Designing a minibinder for a PEGA domain-containing protein

The starting design is a 69-residue minibinder that lays two helices against its target, a PEGA domain-containing protein from the Bacteroidota/Chlorobiota group.

Target sequence, possibly one domain of the protein: MEKGNIKITRTKQFANKLRSISIFINKKEVDSLAEGETKNFELDAGINEIYVKIDWCKTKPLKIDIRKNETQEFILGSNAAEWKILFSIYYIAYKTENYLYLKKK

Starting binder: NKKLLIPLAVITALITLAMMIKEYEGAESPEEKEEKAEKIASYIRLTTQLIIDLYLFDEEEEEEEEKNQ

Here is the predicted structure of the unmutated complex.
Amino acid sequence: MEKGNIKITRTKQFANKLRSISIFINKKEVDSLAEGETKNFELDAGINEIYVKIDWCKTKPLKIDIRKNETQEFILGSNAAEWKILFSIYYIAYKTENYLYLKKK
Amino acid sequence: NKKLLIPLAVITALITLAMMIKEYEGAESPEEKEEKAEKIASYIRLTTQLIIDLYLFDEEEEEEEEKNQ
Repeated sequence: MEKGNIKITRTKQFANKLRSISIFINKKEVDSLAEGETKNFELDAGINEIYVKIDWCKTKPLKIDIRKNETQEFILGSNAAEWKILFSIYYIAYKTENYLYLKKK
Repeated sequence: NKKLLIPLAVITALITLAMMIKEYEGAESPEEKEEKAEKIASYIRLTTQLIIDLYLFDEEEEEEEEKNQ
């Protein structure tokens, strides 16, 4: 099976400093990232799904198409911000898929 | 004014929790009740940690301002 890689960096933010965020590839938890960490994950070339999760808050699966020997880079973070702390609380309760983000660099 | 954000966040978190408990009380099956209870536990954990993060962030900024004066 041909292989490619993804590199995920978790940004430094005020939120969730005490927690690691779980990385799921193809519905399996493969690892987690603490604040500011970058990790590499090898996966099969072709279509893969990635999502990230903290407790009940998880992103919608992001479909990626990875080519042989390709590395795609992603940024993981939270949409929480101190100036919108009240909205952040609402997201944890009622907009759980929007609390975290995972986007291609 | 960041000093006012923490009390507002706590009040908002408590009001939101009351809404979630009301939804839990309205659950129709034991399975739905268990799911809502787990969601409430997750909410409490994340929200408490977020408020602690906000408090610690405010302390960091105060220390930086004192050093720069």

The binder's first helix runs along a helical, largely hydrophobic stretch of the target from Ile85 to Tyr94. The second shares that stretch and also reaches the target loops carrying Phe14, Arg19, Asp55 and Trp56. All structures and effects here come from computation, not from experiment. Each mutant is made from the reference, the best binder so far, and compared with it.

1. Problem: Binder Thr16, in the first helix, only grazes target Ile89, Ala93 and Tyr94. Is T16L an upgrade? Solution: Yes, a predicted upgrade. Leucine packs against all three and adds target Tyr90, probably because a longer, nonpolar side chain fills a hydrophobic space that threonine leaves open. This mutant becomes the reference.

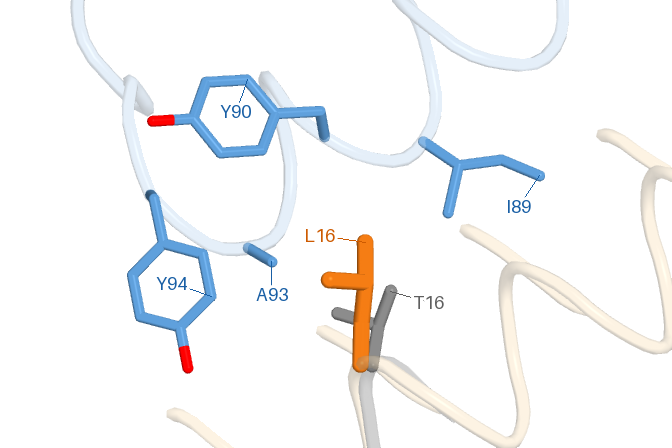
T16L beside target Ile89, Tyr90, Ala93 and Tyr94, with the old side chain gray, the new one orange and target residues blue. Throughout, dashed lines are the polar contacts of just the one model drawn; the text counts only contacts that most of the models share.

2. Problem: Binder Arg45, in the second helix, rests against target Asp55 and forms a salt bridge with it. What is the expected binding outcome of R45Y? Solution: Probably much diminished binding. Tyrosine touches target Arg19 and Asp55 but has no charge for a salt bridge, and binder Glu35 and Lys39 lose contact with target Trp56. The charge pair may help hold this part of the helix in place.

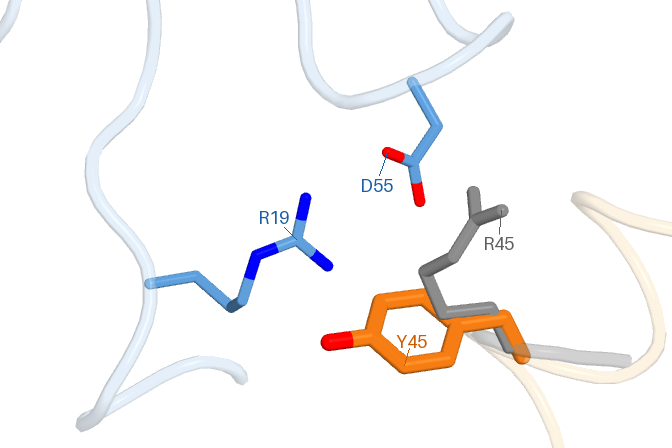
R45Y with target Arg19 and Asp55.

3. Problem: Binder Leu50, in the second helix, sits among target Phe14, Ala15, Ile85 and Ser88. Does L50D leave binding unchanged? Solution: No, predicted binding goes down sharply. Aspartate trades that packing for a hydrogen bond to target Tyr99, and binder Met19 parts from target Tyr94. The bond is unlikely to repay the cost of placing a charge in such oily surroundings.

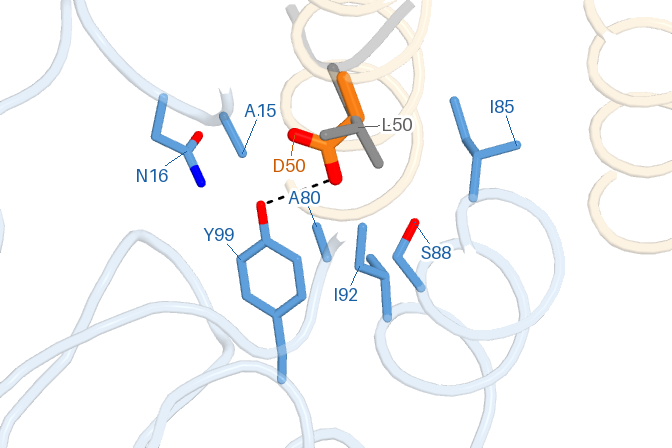
L50D with target residues including Ala15, Ile85, Ser88 and Tyr99.

4. Problem: Binder Glu35, early in the second helix, leans on target Trp56. Is E35M an upgrade? Solution: No, more of a sidegrade in the prediction, so the reference stays. Methionine also meets Trp56, while binder Arg45 loses its packing against target Asp55. Either long side chain seems able to cover this part of the ring.

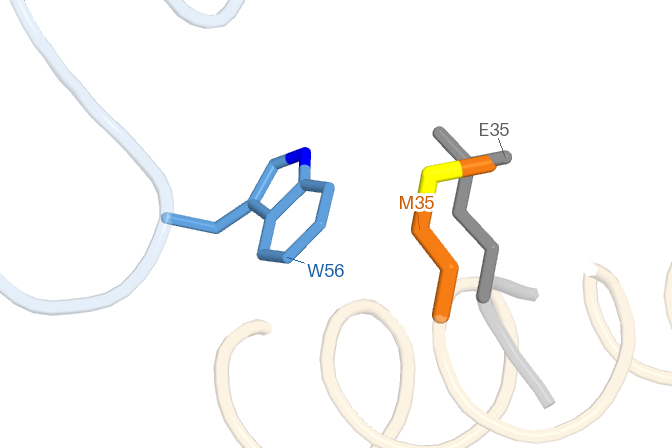
E35M next to target Trp56.

5. Problem: Binder Leu46, in the second helix, nestles against target Ile54, Asp55 and Ile92. What is the expected binding outcome of L46N? Solution: Probably diminished binding. Asparagine keeps only Ile92. Binder Ser42 also loses its hydrogen bond to the backbone of target Trp56, and binder Arg45 its packing against Asp55. A polar amide is likely a poor filler between two isoleucines.

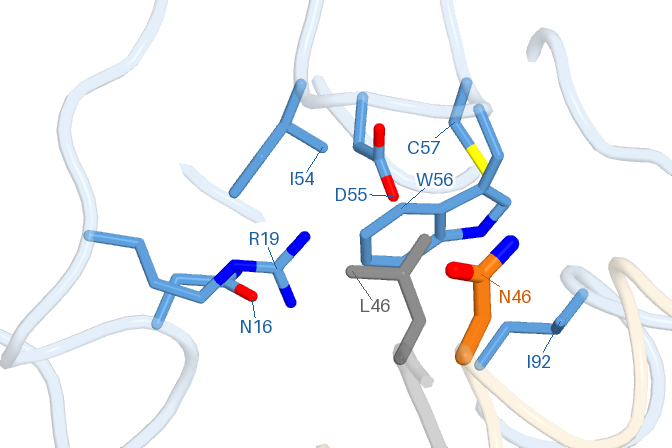
L46N with target residues including Ile54, Asp55, Trp56 and Ile92.

6. Problem: Binder Arg45 pairs with target Asp55, binder Leu46 touches target Ile54, Asp55 and Ile92, and binder Leu50 meets target Phe14, Ala15, Ile85 and Ser88. Does R45H/L46Y/L50F leave binding unchanged? Solution: No, predicted binding falls steeply. The mutant cannot be placed reliably on the target, so its contacts are unknown. Crowding by two aromatic rings and loss of the salt bridge are plausible causes, but no single mutation can be blamed.

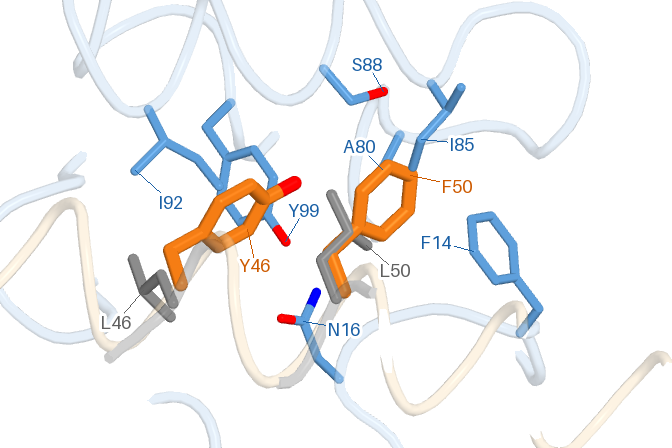
L46Y and L50F laid onto the reference's pose, near target Phe14, Ile85, Ile92 and Tyr99.

7. Problem: Binder Ala9, in the first helix, lightly brushes target Ile85, Leu86 and Ile89. Is A9D an upgrade? Solution: No, a large predicted downgrade. No trustworthy bound arrangement emerges. Aspartate would presumably push a charge against three hydrophobic side chains, so even a position of light contact can be demanding.

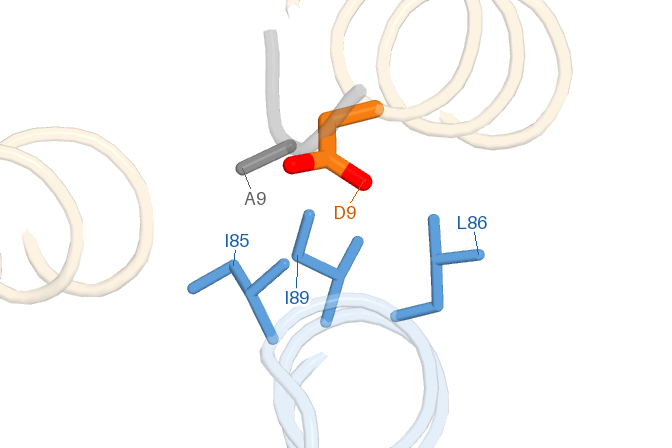
A9D facing target Ile85, Leu86 and Ile89.

8. Problem: Binder Thr12 in the first helix touches target Leu86. In the second, Leu46 meets target Ile54, Asp55 and Ile92, and binder Phe57 meets target Phe14 and Glu82. What is the expected binding outcome of T12V/L46Y/F57Y? Solution: Probably greatly diminished binding. The modelled complex is too uncertain to read. L46Y also appears in mutant 6, which suggests tyrosine may be too bulky there, though neither mutant isolates it.

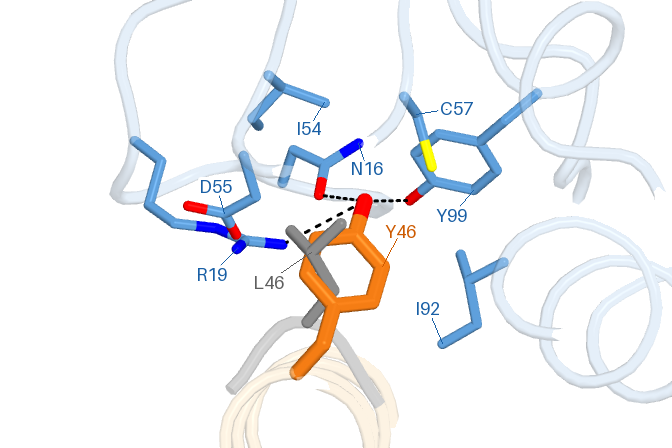
L46Y among target residues including Ile54, Asp55, Cys57 and Ile92.

9. Problem: Binder Lys2, in the opening loop, makes only marginal contact with target Glu82 in the reference. Does K2Y leave binding unchanged? Solution: No, predicted binding goes up. Tyrosine lies against target Glu82 and Trp83, and its broad ring may offer a better packing surface than a mobile lysine. The reference now carries T16L/K2Y.

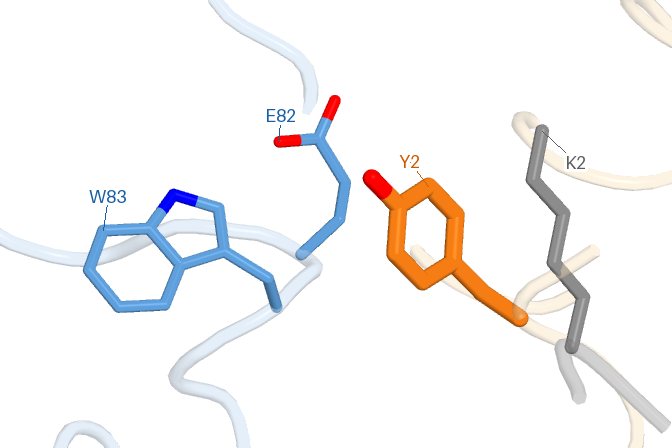
K2Y beside target Glu82 and Trp83.

10. Problem: Binder Ala13, in the first helix, just reaches target Ile89. Is A13V an upgrade? Solution: No, it is computed to be a sidegrade and is not kept. Valine does pack against Ile89, but binder Glu38 loses contact with target Trp56. The gain and the loss may simply cancel.

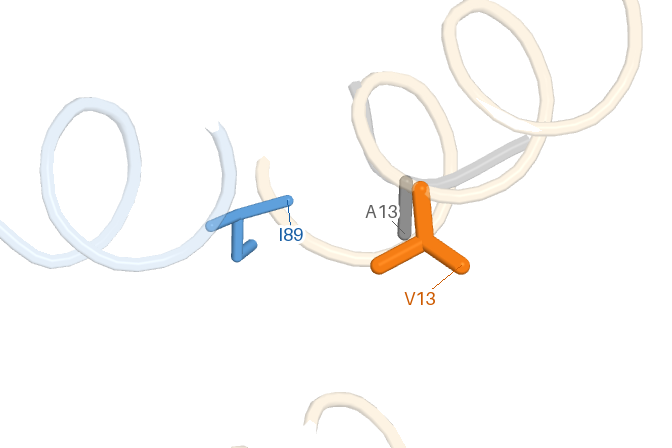
A13V next to target Ile89.

11. Problem: Binder Lys39, in the second helix, lies along target Trp56 and hydrogen-bonds to the backbone of target Ala93. What is the expected binding outcome of K39L? Solution: Probably much weaker binding. Leucine scarcely reaches target Trp56 and Thr96, the hydrogen bond is gone, and binder Leu50 loses target Ser88. This site seems to suit a long, flexible side chain with a polar tip better than a branched, oily one.

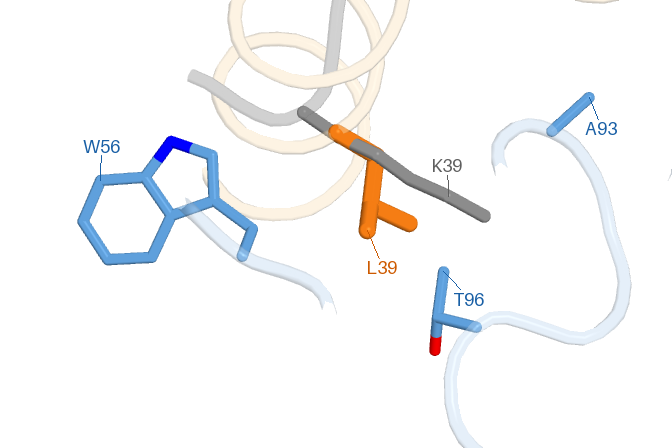
K39L with target Trp56, Ala93 and Thr96.

12. Problem: Binder Lys39 engages target Trp56 and Ala93, binder Leu50 meets target Phe14, Ala15, Ile85 and Ser88, and binder Phe57 covers target Phe14 and Glu82. Does K39E/L50A/F57M leave binding unchanged? Solution: No, predicted binding drops a long way. There is no dependable pose to inspect. Shrinking Leu50 could leave a cavity, and glutamate cannot donate lysine's hydrogen bond, but the three effects cannot be separated.

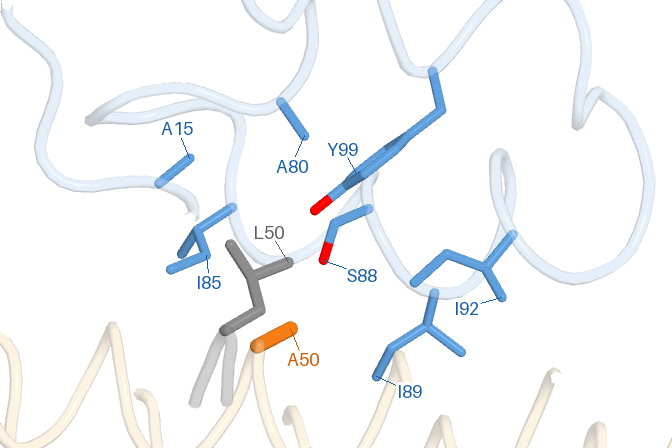
L50A with target residues including Ala15, Ile85 and Ser88.

13. Problem: Binder Lys39 contacts target Trp56 and Ala93, binder Phe57 contacts target Phe14 and Glu82, and binder Glu66, late in the second helix, has no stable partner. Is K39Q/F57H/E66A an upgrade? Solution: No, more of a predicted sidegrade, and the reference stands. Glutamine stays on Trp56 without the bond to Ala93, while histidine keeps both of phenylalanine's partners and adds a hydrogen bond to Glu82. The Ala93 bond may be dispensable, or the other mutations may offset its loss.

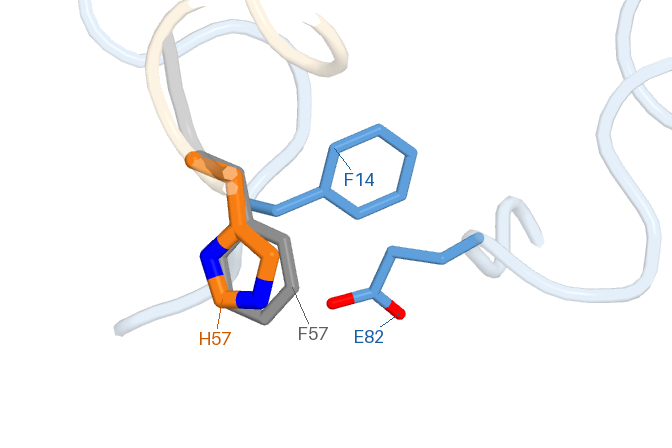
F57H beside target Phe14 and Glu82.

14. Problem: Binder Met20, in the first helix, rests on target Ala93. What is the expected binding outcome of M20Y? Solution: Probably severely diminished binding. Tyrosine keeps that contact and hydrogen-bonds to the Ala93 backbone, but its neighbours suffer. Binder Leu16 loses target Tyr90, and target Tyr94 loses both its packing with binder Met19 and its hydrogen bond to binder Glu23. The rigid ring probably wedges this part of the helix away.

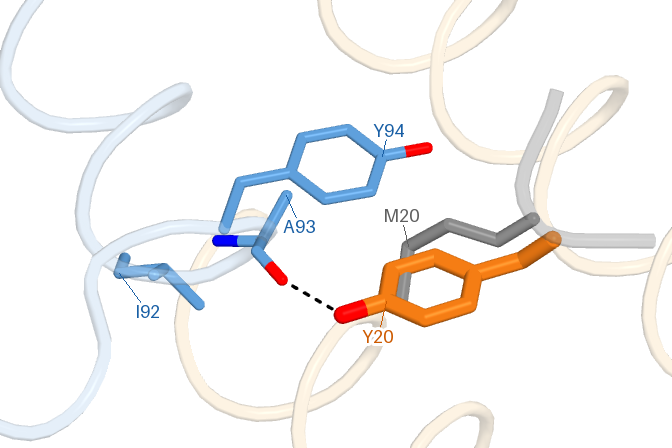
M20Y with target Ile92, Ala93 and Tyr94.

15. Problem: Binder Leu50 occupies the space lined by target Phe14, Ala15, Ile85 and Ser88. Does L50F on its own leave binding unchanged? Solution: No, modelled binding goes far down. Phenylalanine exchanges Ala15 for target Ala80 and Ile89, while binder Tyr2 loses target Glu82 and Trp83, and binder Ala9 loses Ile85. The larger ring likely displaces the start of the binder, so size appears to matter here as well as hydrophobicity.

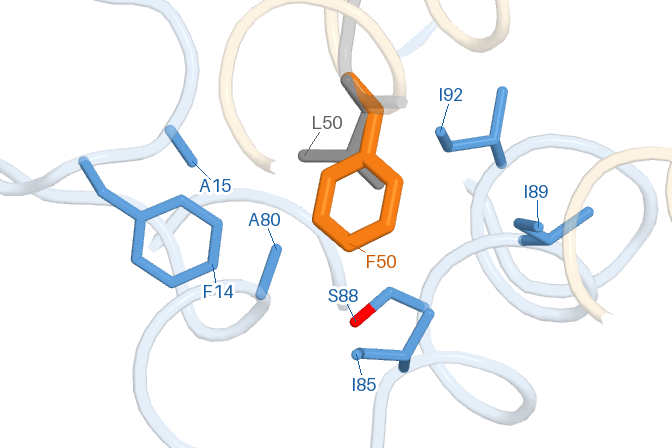
L50F among target residues including Phe14, Ala80, Ile85, Ser88 and Ile89.

16. Problem: Binder Ser42, in the second helix, touches target Trp56 and hydrogen-bonds to its backbone. Is S42K an upgrade? Solution: No, a major predicted downgrade. Lysine still touches Trp56 but lacks the bond, binder Glu35 and Lys39 come off that residue, and binder Tyr2 leaves target Trp83. New packing of binder Leu46 on target Tyr99 and a salt bridge from binder Glu60 to target Lys17 do not compensate. Serine's small size probably lets the helix approach closely.

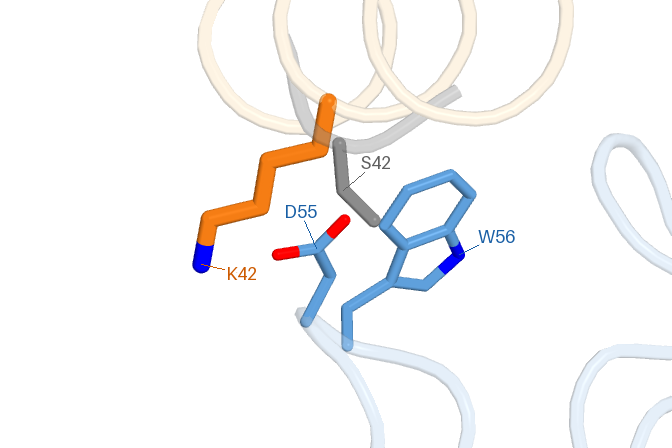
S42K next to target Asp55 and Trp56.

17. Problem: Binder Leu54, in the second helix, presses against target Phe14, Glu82 and Ile85. What is the expected binding outcome of L54V? Solution: Probably diminished binding. Valine retains all three partners, although binder Leu50 loses target Ala15. The contacts explain little here, but the shorter, beta-branched valine may fit less snugly and is generally less favorable in a helix.

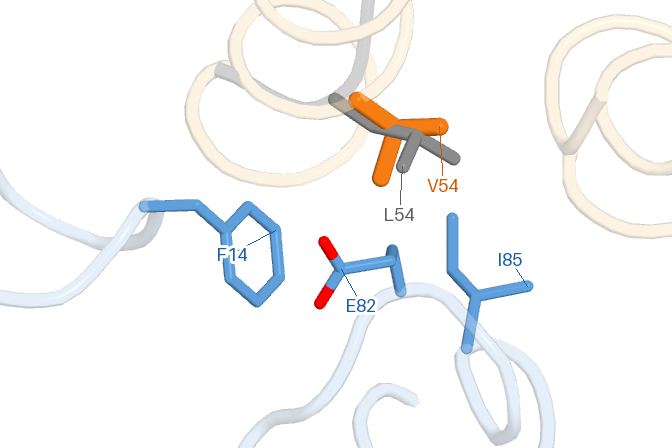
L54V with target Phe14, Glu82 and Ile85.

18. Problem: Binder Thr47, in the second helix, sits against target Ile89, while binder Asn1 and Glu63 have no lasting target contact. Does N1S/T47S/E63A leave binding unchanged? Solution: No, predicted binding goes up, and this mutant becomes the reference. Binder Ser47 only skims target Ile89 and Ile92, binder Ser1 and Ala63 find no steady partner, and binder Tyr2 loses target Trp83. These contacts do not explain the gain, and no single mutation can take the credit.

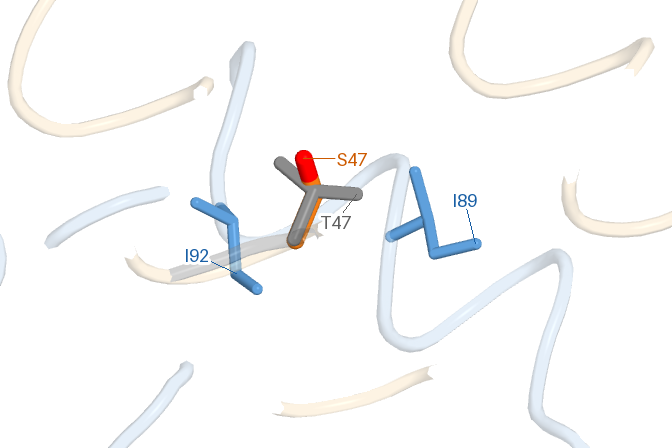
T47S beside target Ile89 and Ile92.

The best design overall is mutant 18, which carries N1S/K2Y/T16L/T47S/E63A. It is predicted to bind far better than the starting design, and its interface is modelled with confidence.

Final binder: SYKLLIPLAVITALILLAMMIKEYEGAESPEEKEEKAEKIASYIRLSTQLIIDLYLFDEEEEAEEEKNQ

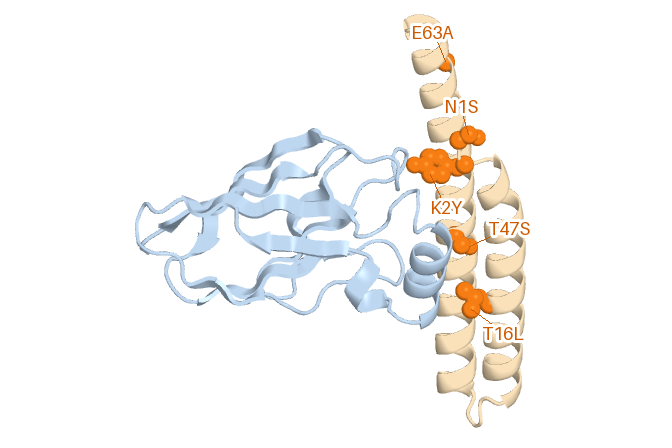
The final complex, with the target pale blue, the binder pale orange and the side chains that differ from the start as orange spheres.

What does this target want from a binder? The predictions favor a hydrophobic center of well-fitted leucines. Binder Leu16 covers target Ile89, Tyr90, Ala93 and Tyr94, binder Leu46 bridges target Ile54 and Ile92, and binder Leu50 and Leu54 both meet target Phe14 and Ile85. In the first helix, small, nonpolar Ala9 and flexible Met20 are preferred to the alternatives tried.

Around that center, the predictions favor a small hydrogen-bonding residue at binder position 42 and a long, polar one at 39, both against target Trp56, with arginine at 45 to pair with target Asp55. Near target Glu82 they favor tyrosine at binder position 2 and accept a ring at 57, either phenylalanine or, alongside other mutations, histidine. Binder positions 13 and 35 allow some variation.

The changes to avoid in the binder are a negative charge at 9 or 50, a polar amide at 46, an aromatic ring at 20, 45 or 50, leucine at 39, lysine at 42 and the shorter valine at 54. In these models, a new contact does not pay when it costs the binder the fit of the surrounding interface.